Q: The target is an ABM domain-containing protein from Streptomyces, possibly just one domain of it, and the binder is an 85-residue minibinder.

Target: MAIFMHAALPGVTTAQYDELNSALRDLPGDTFAGCLAHVCVIGENGLDIYDLWESQAAMDAFGEAMMPVAERLGWSATPAPPTVAEVYRHWIPDGS

Starting design: SAQEEFAEFVFERFAEIFIFVAAYARAAPRMRSEEERRRWDRQLDEYRRELQRLLREAERRGNATAASYVRSFMRALEAMVEAAN

Co-folded model of the target and the binder:
Amino acid sequence: MAIFMHAALPGVTTAQYDELNSALRDLPGDTFAGCLAHVCVIGENGLDIYDLWESQAAMDAFGEAMMPVAERLGWSATPAPPTVAEVYRHWIPDGS
Amino acid sequence: SAQEEFAEFVFERFAEIFIFVAAYARAAPRMRSEEERRRWDRQLDEYRRELQRLLREAERRGNATAASYVRSFMRALEAMVEAAN
Repeated sequence: MAIFMHAALPGVTTAQYDELNSALRDLPGDTFAGCLAHVCVIGENGLDIYDLWESQAAMDAFGEAMMPVAERLGWSATPAPPTVAEVYRHWIPDGS
Repeated sequence: SAQEEFAEFVFERFAEIFIFVAAYARAAPRMRSEEERRRWDRQLDEYRRELQRLLREAERRGNATAASYVRSFMRALEAMVEAAN
């Protein structure tokens, strides 16, 4: 079951976001495995993340890899919990 | 509560729209004709209108959480479209 996710990152700057992603890319393996789509936008009080994950397990594995890296980089120890929805039906229209 | 139910409904609508916009972004470099592009653009415009309706309804209900979500998601949608084009 695919997962749609929104996470608010209050007080986080684009420089911090770029630093985190760089560190995650340096981890062994494919830290972003199962991420089908990702967008980061500048919100009213920080950044907003929207993701589509192919499964809950993929999203959870990312969280387990991401949290210690964020802590090492000095991010807040109390991140807001993401809002999630199970995707009952997902399809990508044929371009024809 | 009714306010929480509306916010959950709105968020579920985002999931469908986000899937479409992700597909739009993948299709944009592979579009074979202006007719195909117009079909994708029409659907995108329908979702834009839906988001505007959801925002107005959230504001009418005084549902600040839902209104904030819709405004944030509208920014995300436009960012994805801009990056694809």

How does this design sit on the target?

A: Every structure and outcome here is computed, and none has been measured. The binder lays helices 1 and 3 against the target's strands. On helix 1, F11 packs against target F4, M5, H6 and T83 to A85, while F18 lies among target F4, A37, V39, Y50, D51 and L52. Binder F14 and A15 also meet target F4, and I19 reaches target L52, V87 and H90.

On helix 3, binder F73 and A76 rest on target Y50, M80 on V39 and Y69 on H6. Binder S72 hydrogen-bonds to target D48 and Y50, and R75 to the backbone of target I42. At the edge, binder F20, A23, R26 and W40 touch target I92 or P93.

Q: Each round alters the binder and is compared with the best design so far. What does F73M, on helix 3, do?

A: Predicted binding is essentially unchanged. The phenylalanine touches target F4 and Y50, whereas methionine keeps only Y50. Binder F14 picks up Y50, and the contacts from binder F11 to target M5 and binder W40 to target P93 lapse. A flexible hydrophobic side chain seems an adequate stand-in for the ring, but the starting design stays.

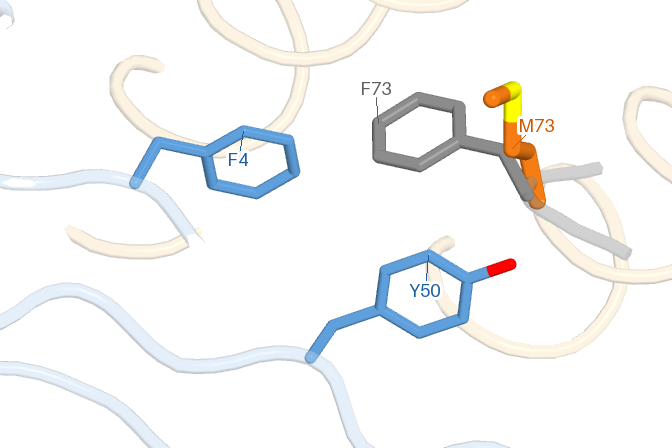
F73M beside target F4 and Y50, with the old side chain in gray, the new one in orange and target residues in blue. Here and below, any dashes link polar atoms that lie close in one sampled model; only those that persist from model to model count as bonds in the text.

Q: What about F18E/F73D?

A: The predicted loss is large, and the pair is dropped. Both phenylalanines pack on target F4 and Y50, with F18 also covering A37, V39 and L52. The variant has no reliable placement on the target. Burying carboxylates against this largely nonpolar surface is probably costly, though the round cannot divide the blame between them.

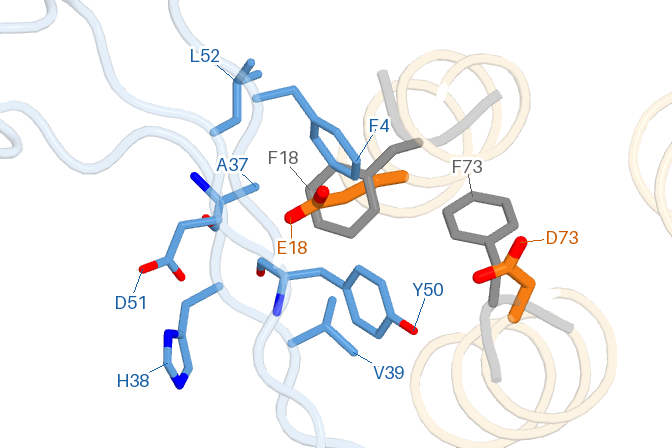
F18E/F73D with target F4, A37, V39, Y50 and L52.

Q: And F11Q/F14V, both on helix 1?

A: Together they are predicted to weaken binding, so neither is kept. Glutamine only grazes target F4 and T83 to A85, where F11 packs closely, while valine still meets target F4. Binder S72 also loses its hydrogen bonds to target D48 and Y50, and F18 leaves target D51. Thinner packing at position 11 is a plausible cause, but either substitution could contribute.

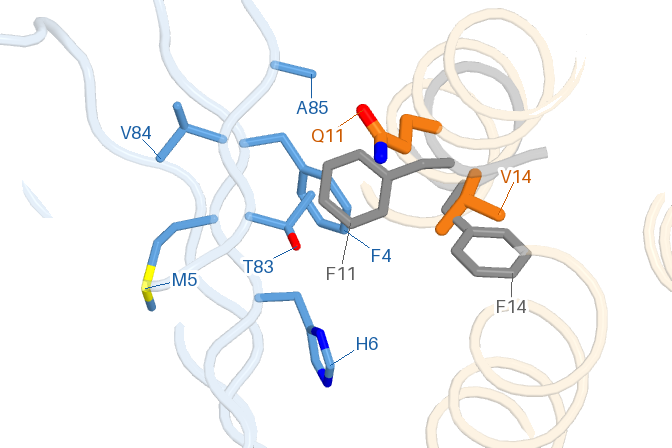
F11Q/F14V with target F4, M5, H6 and T83 to A85.

Q: How does E36F, on helix 2, fare?

A: It is expected to hurt and is set aside. The glutamate has no stable contact with the target, and phenylalanine merely brushes G95 near the target's C-terminus. Meanwhile, binder F11, F18 and Y69 lose touch with target M5, D51 and H6, respectively. The new ring finds little to pack against, but the local contacts do not explain those distant changes.

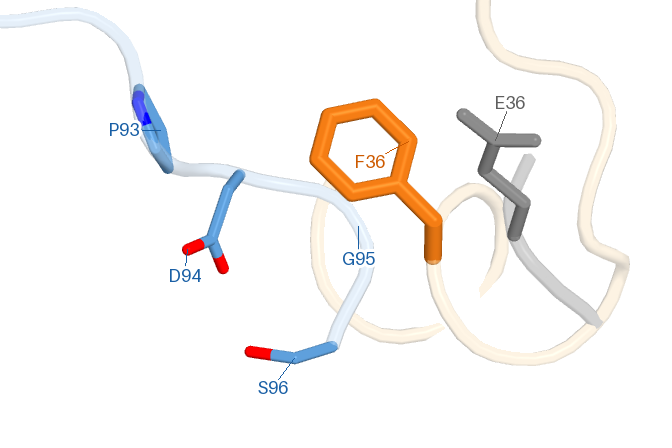
E36F near target P93, D94, G95 and S96.

Q: What happens with F11L?

A: The predicted effect is strongly negative, and F11 stays. Its ring spans target F4 to H6 and T83 to A85, while the leucine variant cannot be positioned with confidence. Hydrophobicity alone appears insufficient, and the site may need a broad, flat ring. The contacts do not show why leucine fares even worse than the earlier pair containing glutamine.

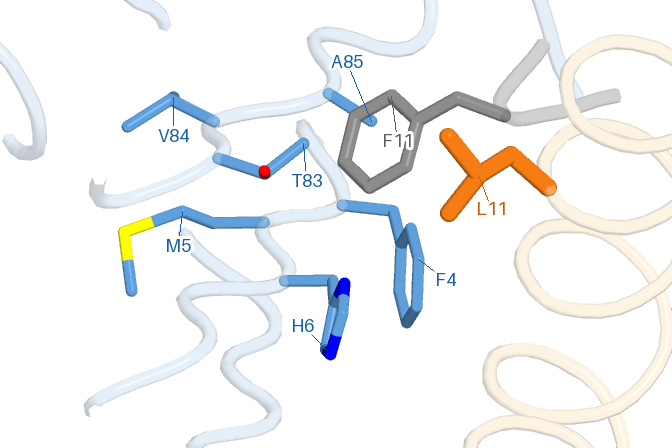
F11L with target F4, M5, H6 and T83 to A85.

Q: What is the outcome of F18N?

A: It is predicted to weaken binding severely and is discarded. No dependable pose remains to replace the packing of F18 on target F4, A37, V39, Y50 and L52. Asparagine is neutral, so the problem at this position seems to go beyond charge. A small amide probably leaves the patch unfilled and its own polar groups unsatisfied.

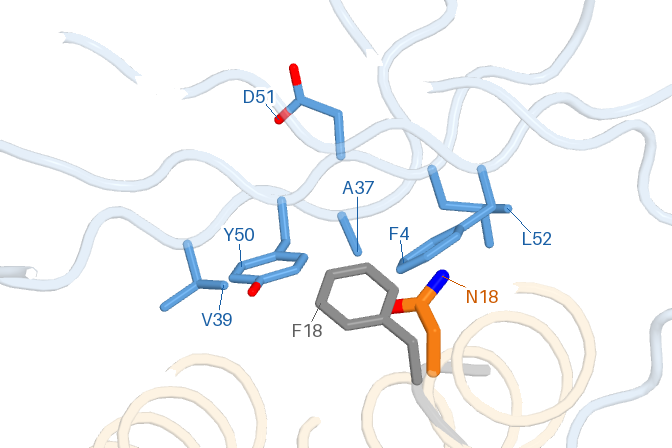
F18N, laid onto the earlier design's pose, with target F4, A37, V39, Y50 and L52.

Q: What does F14L do?

A: It brings a predicted gain and becomes the best design so far. Leucine packs on target F4, just as phenylalanine does. No new contact appears, and binder W40 and Y69 actually lose theirs with target P93 and H6. The contacts therefore leave the gain unexplained, although leucine may fit more comfortably between binder F11 and F18.

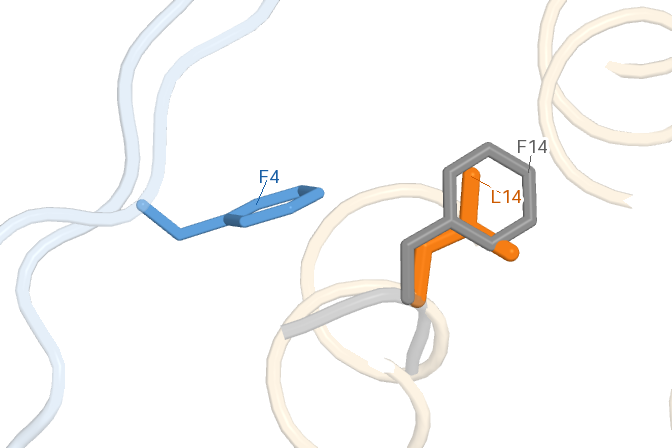
F14L beside target F4.

Q: With L14 in place, what about A76Y/A79V on helix 3?

A: The pair is expected to hurt badly, and both alanines stay. A76 sits against target Y50 and A79 skims target V41, but with the larger residues the binder's position becomes uncertain. The helix may pass too close to the target to accept extra bulk. Valine also suits helices less well than alanine, so the cause cannot be pinned on tyrosine alone.

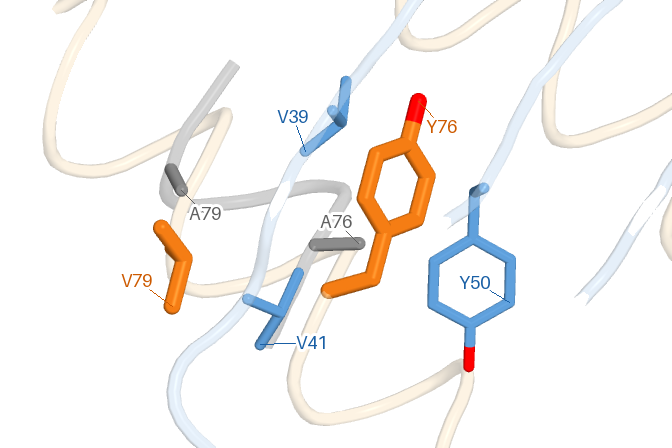
A76Y/A79V with target V39, V41 and Y50.

Q: How does F18H compare?

A: It gives a large predicted loss, so F18 remains. Histidine keeps an aromatic ring, yet the model finds no convincing arrangement in place of the packing around target F4, V39, Y50 and L52. Its ring is smaller and more polar. Taken with the glutamate and asparagine variants, this suggests that the patch needs a large nonpolar side chain.

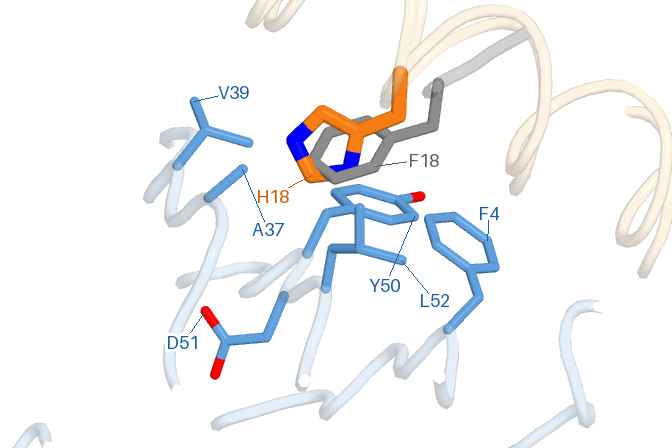
F18H with target F4, A37, V39, Y50 and L52.

Q: And L14Y/R75F?

A: The predicted effect is sharply negative, and neither is adopted. In the best design so far, L14 packs on target F4, while R75 hydrogen-bonds to the target's I42 backbone and forms a salt bridge with its D48. The variant has no trustworthy pose. A phenylalanine side chain can supply neither polar interaction, and tyrosine may crowd position 14, but their effects are not separated.

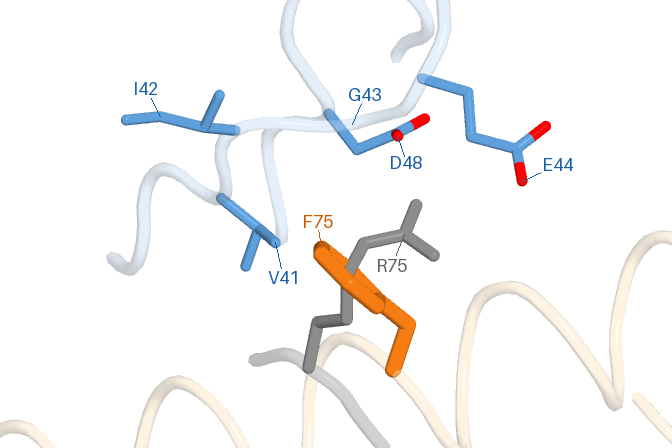
R75F with target V41, I42, G43, E44 and D48.

Q: What comes of R75V/M80E?

A: Binding is predicted to weaken, and the pair is not carried forward. Valine packs on target V41 but gives up the arginine's links to I42 and D48. Glutamate still touches target V39, placing a charge where methionine offers a nonpolar surface. Binder A76 gains target V41, while I19 loses target V87 and F73 loses target F4. Either the missing polar bonds or the mismatched charge could account for the result.

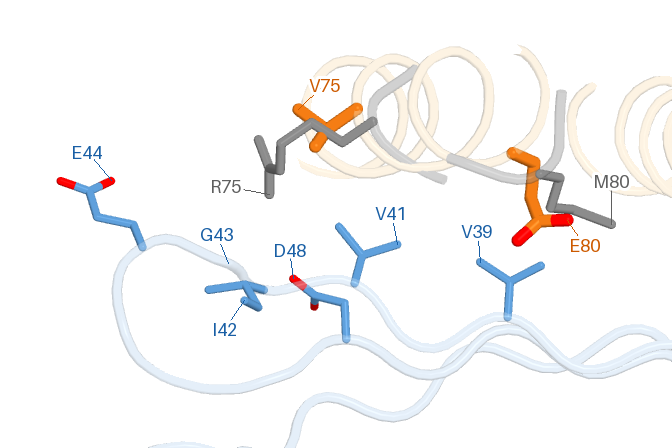
R75V/M80E with target V39, V41, I42 and D48.

Q: What about L14V/M80F?

A: This is a heavy predicted loss, so L14 and M80 stay. They pack on target F4 and V39, respectively, and their replacements leave the complex without a well-defined pose. Both new residues are hydrophobic, which points to shape. Valine is shorter and branches next to the backbone, while phenylalanine is bulkier and stiffer than methionine. Either could spoil the fit.

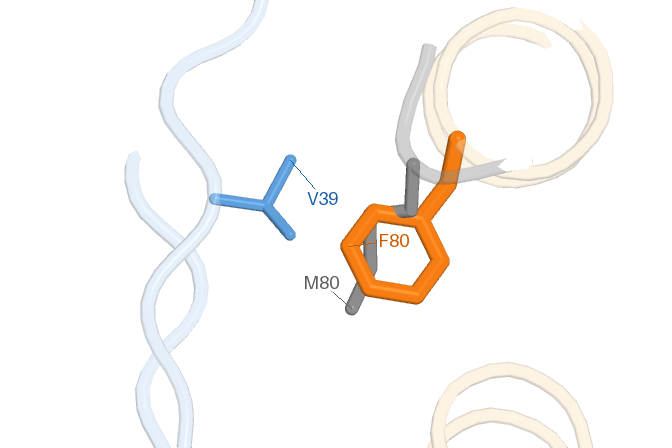
M80F beside target V39.

Q: How does A23R/S72R turn out?

A: It is predicted to strengthen binding, and the design carrying both arginines and L14 becomes the best so far. R72 trades the serine's hydrogen bonds to target D48 and Y50 for packing and a salt bridge with D48. R23 gives up the alanine's contact with target I92 and only brushes W91 and P93. Binder Y69 gains target T83, while F18, I19 and F73 lose target D51, V87 and F4, respectively. The salt bridge is an attractive explanation, but neither arginine is tested alone.

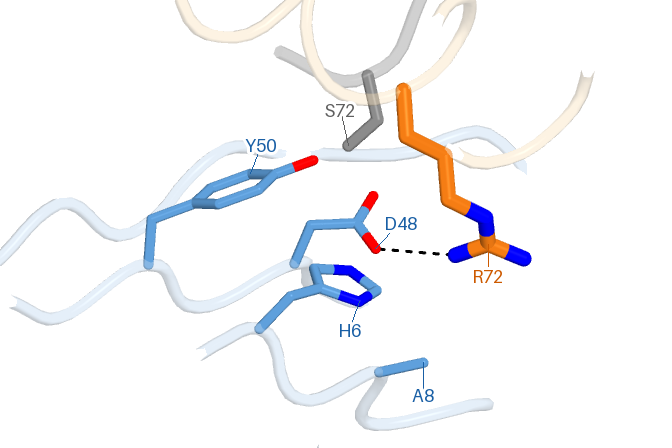
S72R with target H6, A8, D48 and Y50.

Q: From that design, what does S68D/Y69Q do?

A: The predicted effect is about neutral, so the pair is not taken up. Position 68 makes no lasting target contact as either serine or aspartate. Glutamine at 69 only lightly touches target T83, where tyrosine packs. Binder F11 gains target M5, and L14 loses target F4. This edge of the interface appears to tolerate polar substitutions.

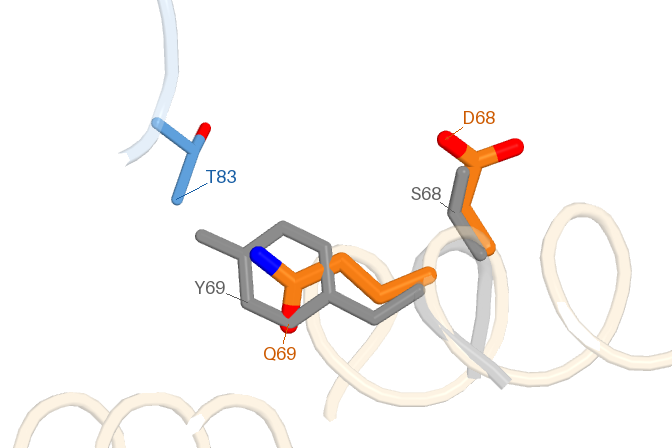
S68D/Y69Q near target T83.

Q: And F73H?

A: It is expected to hurt greatly, and F73 is retained. Here the phenylalanine packs on target Y50 and makes a backbone hydrogen bond to it, whereas the histidine variant has no credible pose. Histidine has the same backbone, so its side chain is the likely problem. Since methionine is tolerated in the starting design, nonpolar character seems to matter more than aromaticity.

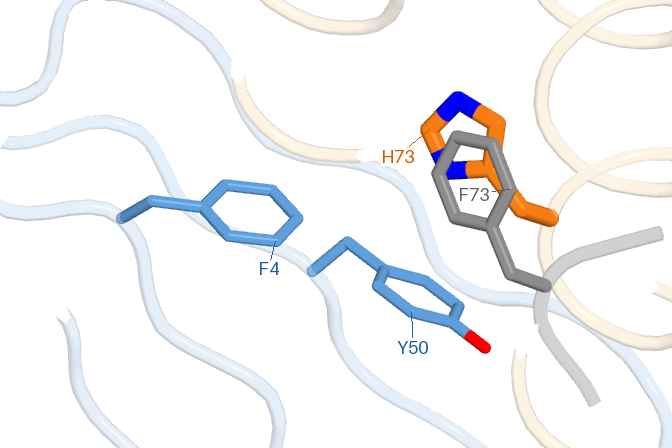
F73H with target F4 and Y50.

Q: What is the result of R26Y/R72L?

A: A large loss is predicted, and both arginines stay. R26 barely reaches target L36, and tyrosine there has no consistent contact. Leucine at 72 packs on target H6 and D48 but cannot form the salt bridge, while binder F11 gains target M5. The result fits the idea that D48 favors a polar or positive partner, although R26Y may share responsibility.

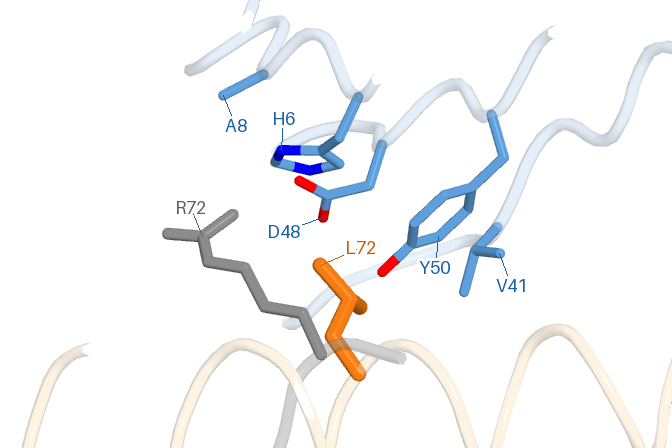
R72L with target H6, A8, V41, D48 and Y50.

Q: What does Y69Q do by itself?

A: Predicted binding hardly moves, and Y69 stays. The tyrosine's packing on target T83 gives way to glancing contacts with T83 and Y50, while binder F11 and I19 gain target M5 and V87. The ring thus seems dispensable, and the similar outcome with S68D included suggests that the aspartate adds little.

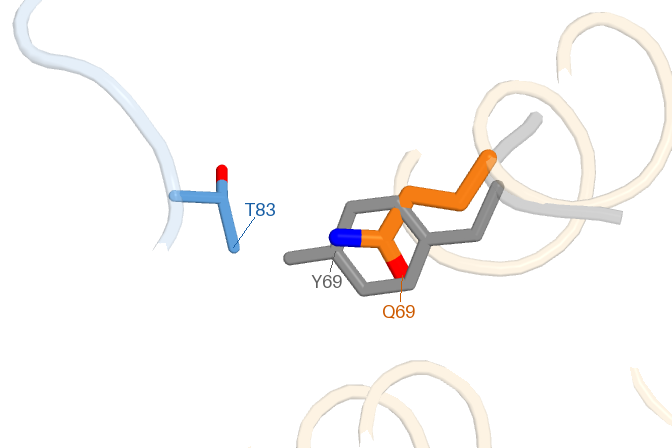
Y69Q near target T83.

Q: Which design is best overall?

A: The one carrying F14L/A23R/S72R. It has a confidently modelled interface and a large predicted gain over the start.

Final design: SAQEEFAEFVFERLAEIFIFVARYARAAPRMRSEEERRRWDRQLDEYRRELQRLLREAERRGNATAASYVRRFMRALEAMVEAAN

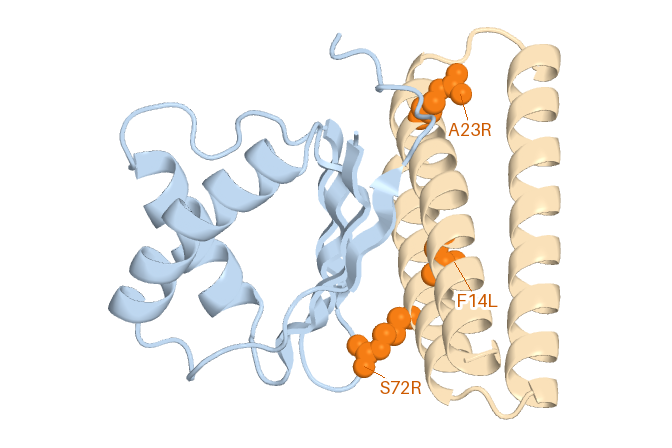
The whole final complex, with the target in pale blue, the binder in pale orange and the side chains that differ from the start as orange spheres.

Q: What does this target want from a binder?

A: The predictions favor close hydrophobic packing across its strands. Binder F11 covers target F4, H6 and T83 to A85, and binder F18 covers target F4, A37, V39, Y50 and L52. Phenylalanine does best at both among the residues tried. Leucine is preferred to phenylalanine at 14, beside target F4, and position 73 suits a nonpolar side chain against target Y50. Binder A15 and I19 round out the packing.

The evidence from paired substitutions is less certain. It favors arginine at 72 near target D48, introduced together with R23, along with keeping R75, small residues at 76 and 79, and methionine at 80 against target V39. Positions 68 and 69 look more permissive.

The predictions argue against polar or charged residues at 18 and 73, smaller side chains at 11, added bulk where helix 3 runs close to the target, and a ring at the outlying position 36. Replacing the arginines near target D48 with hydrophobic residues also looks unfavorable.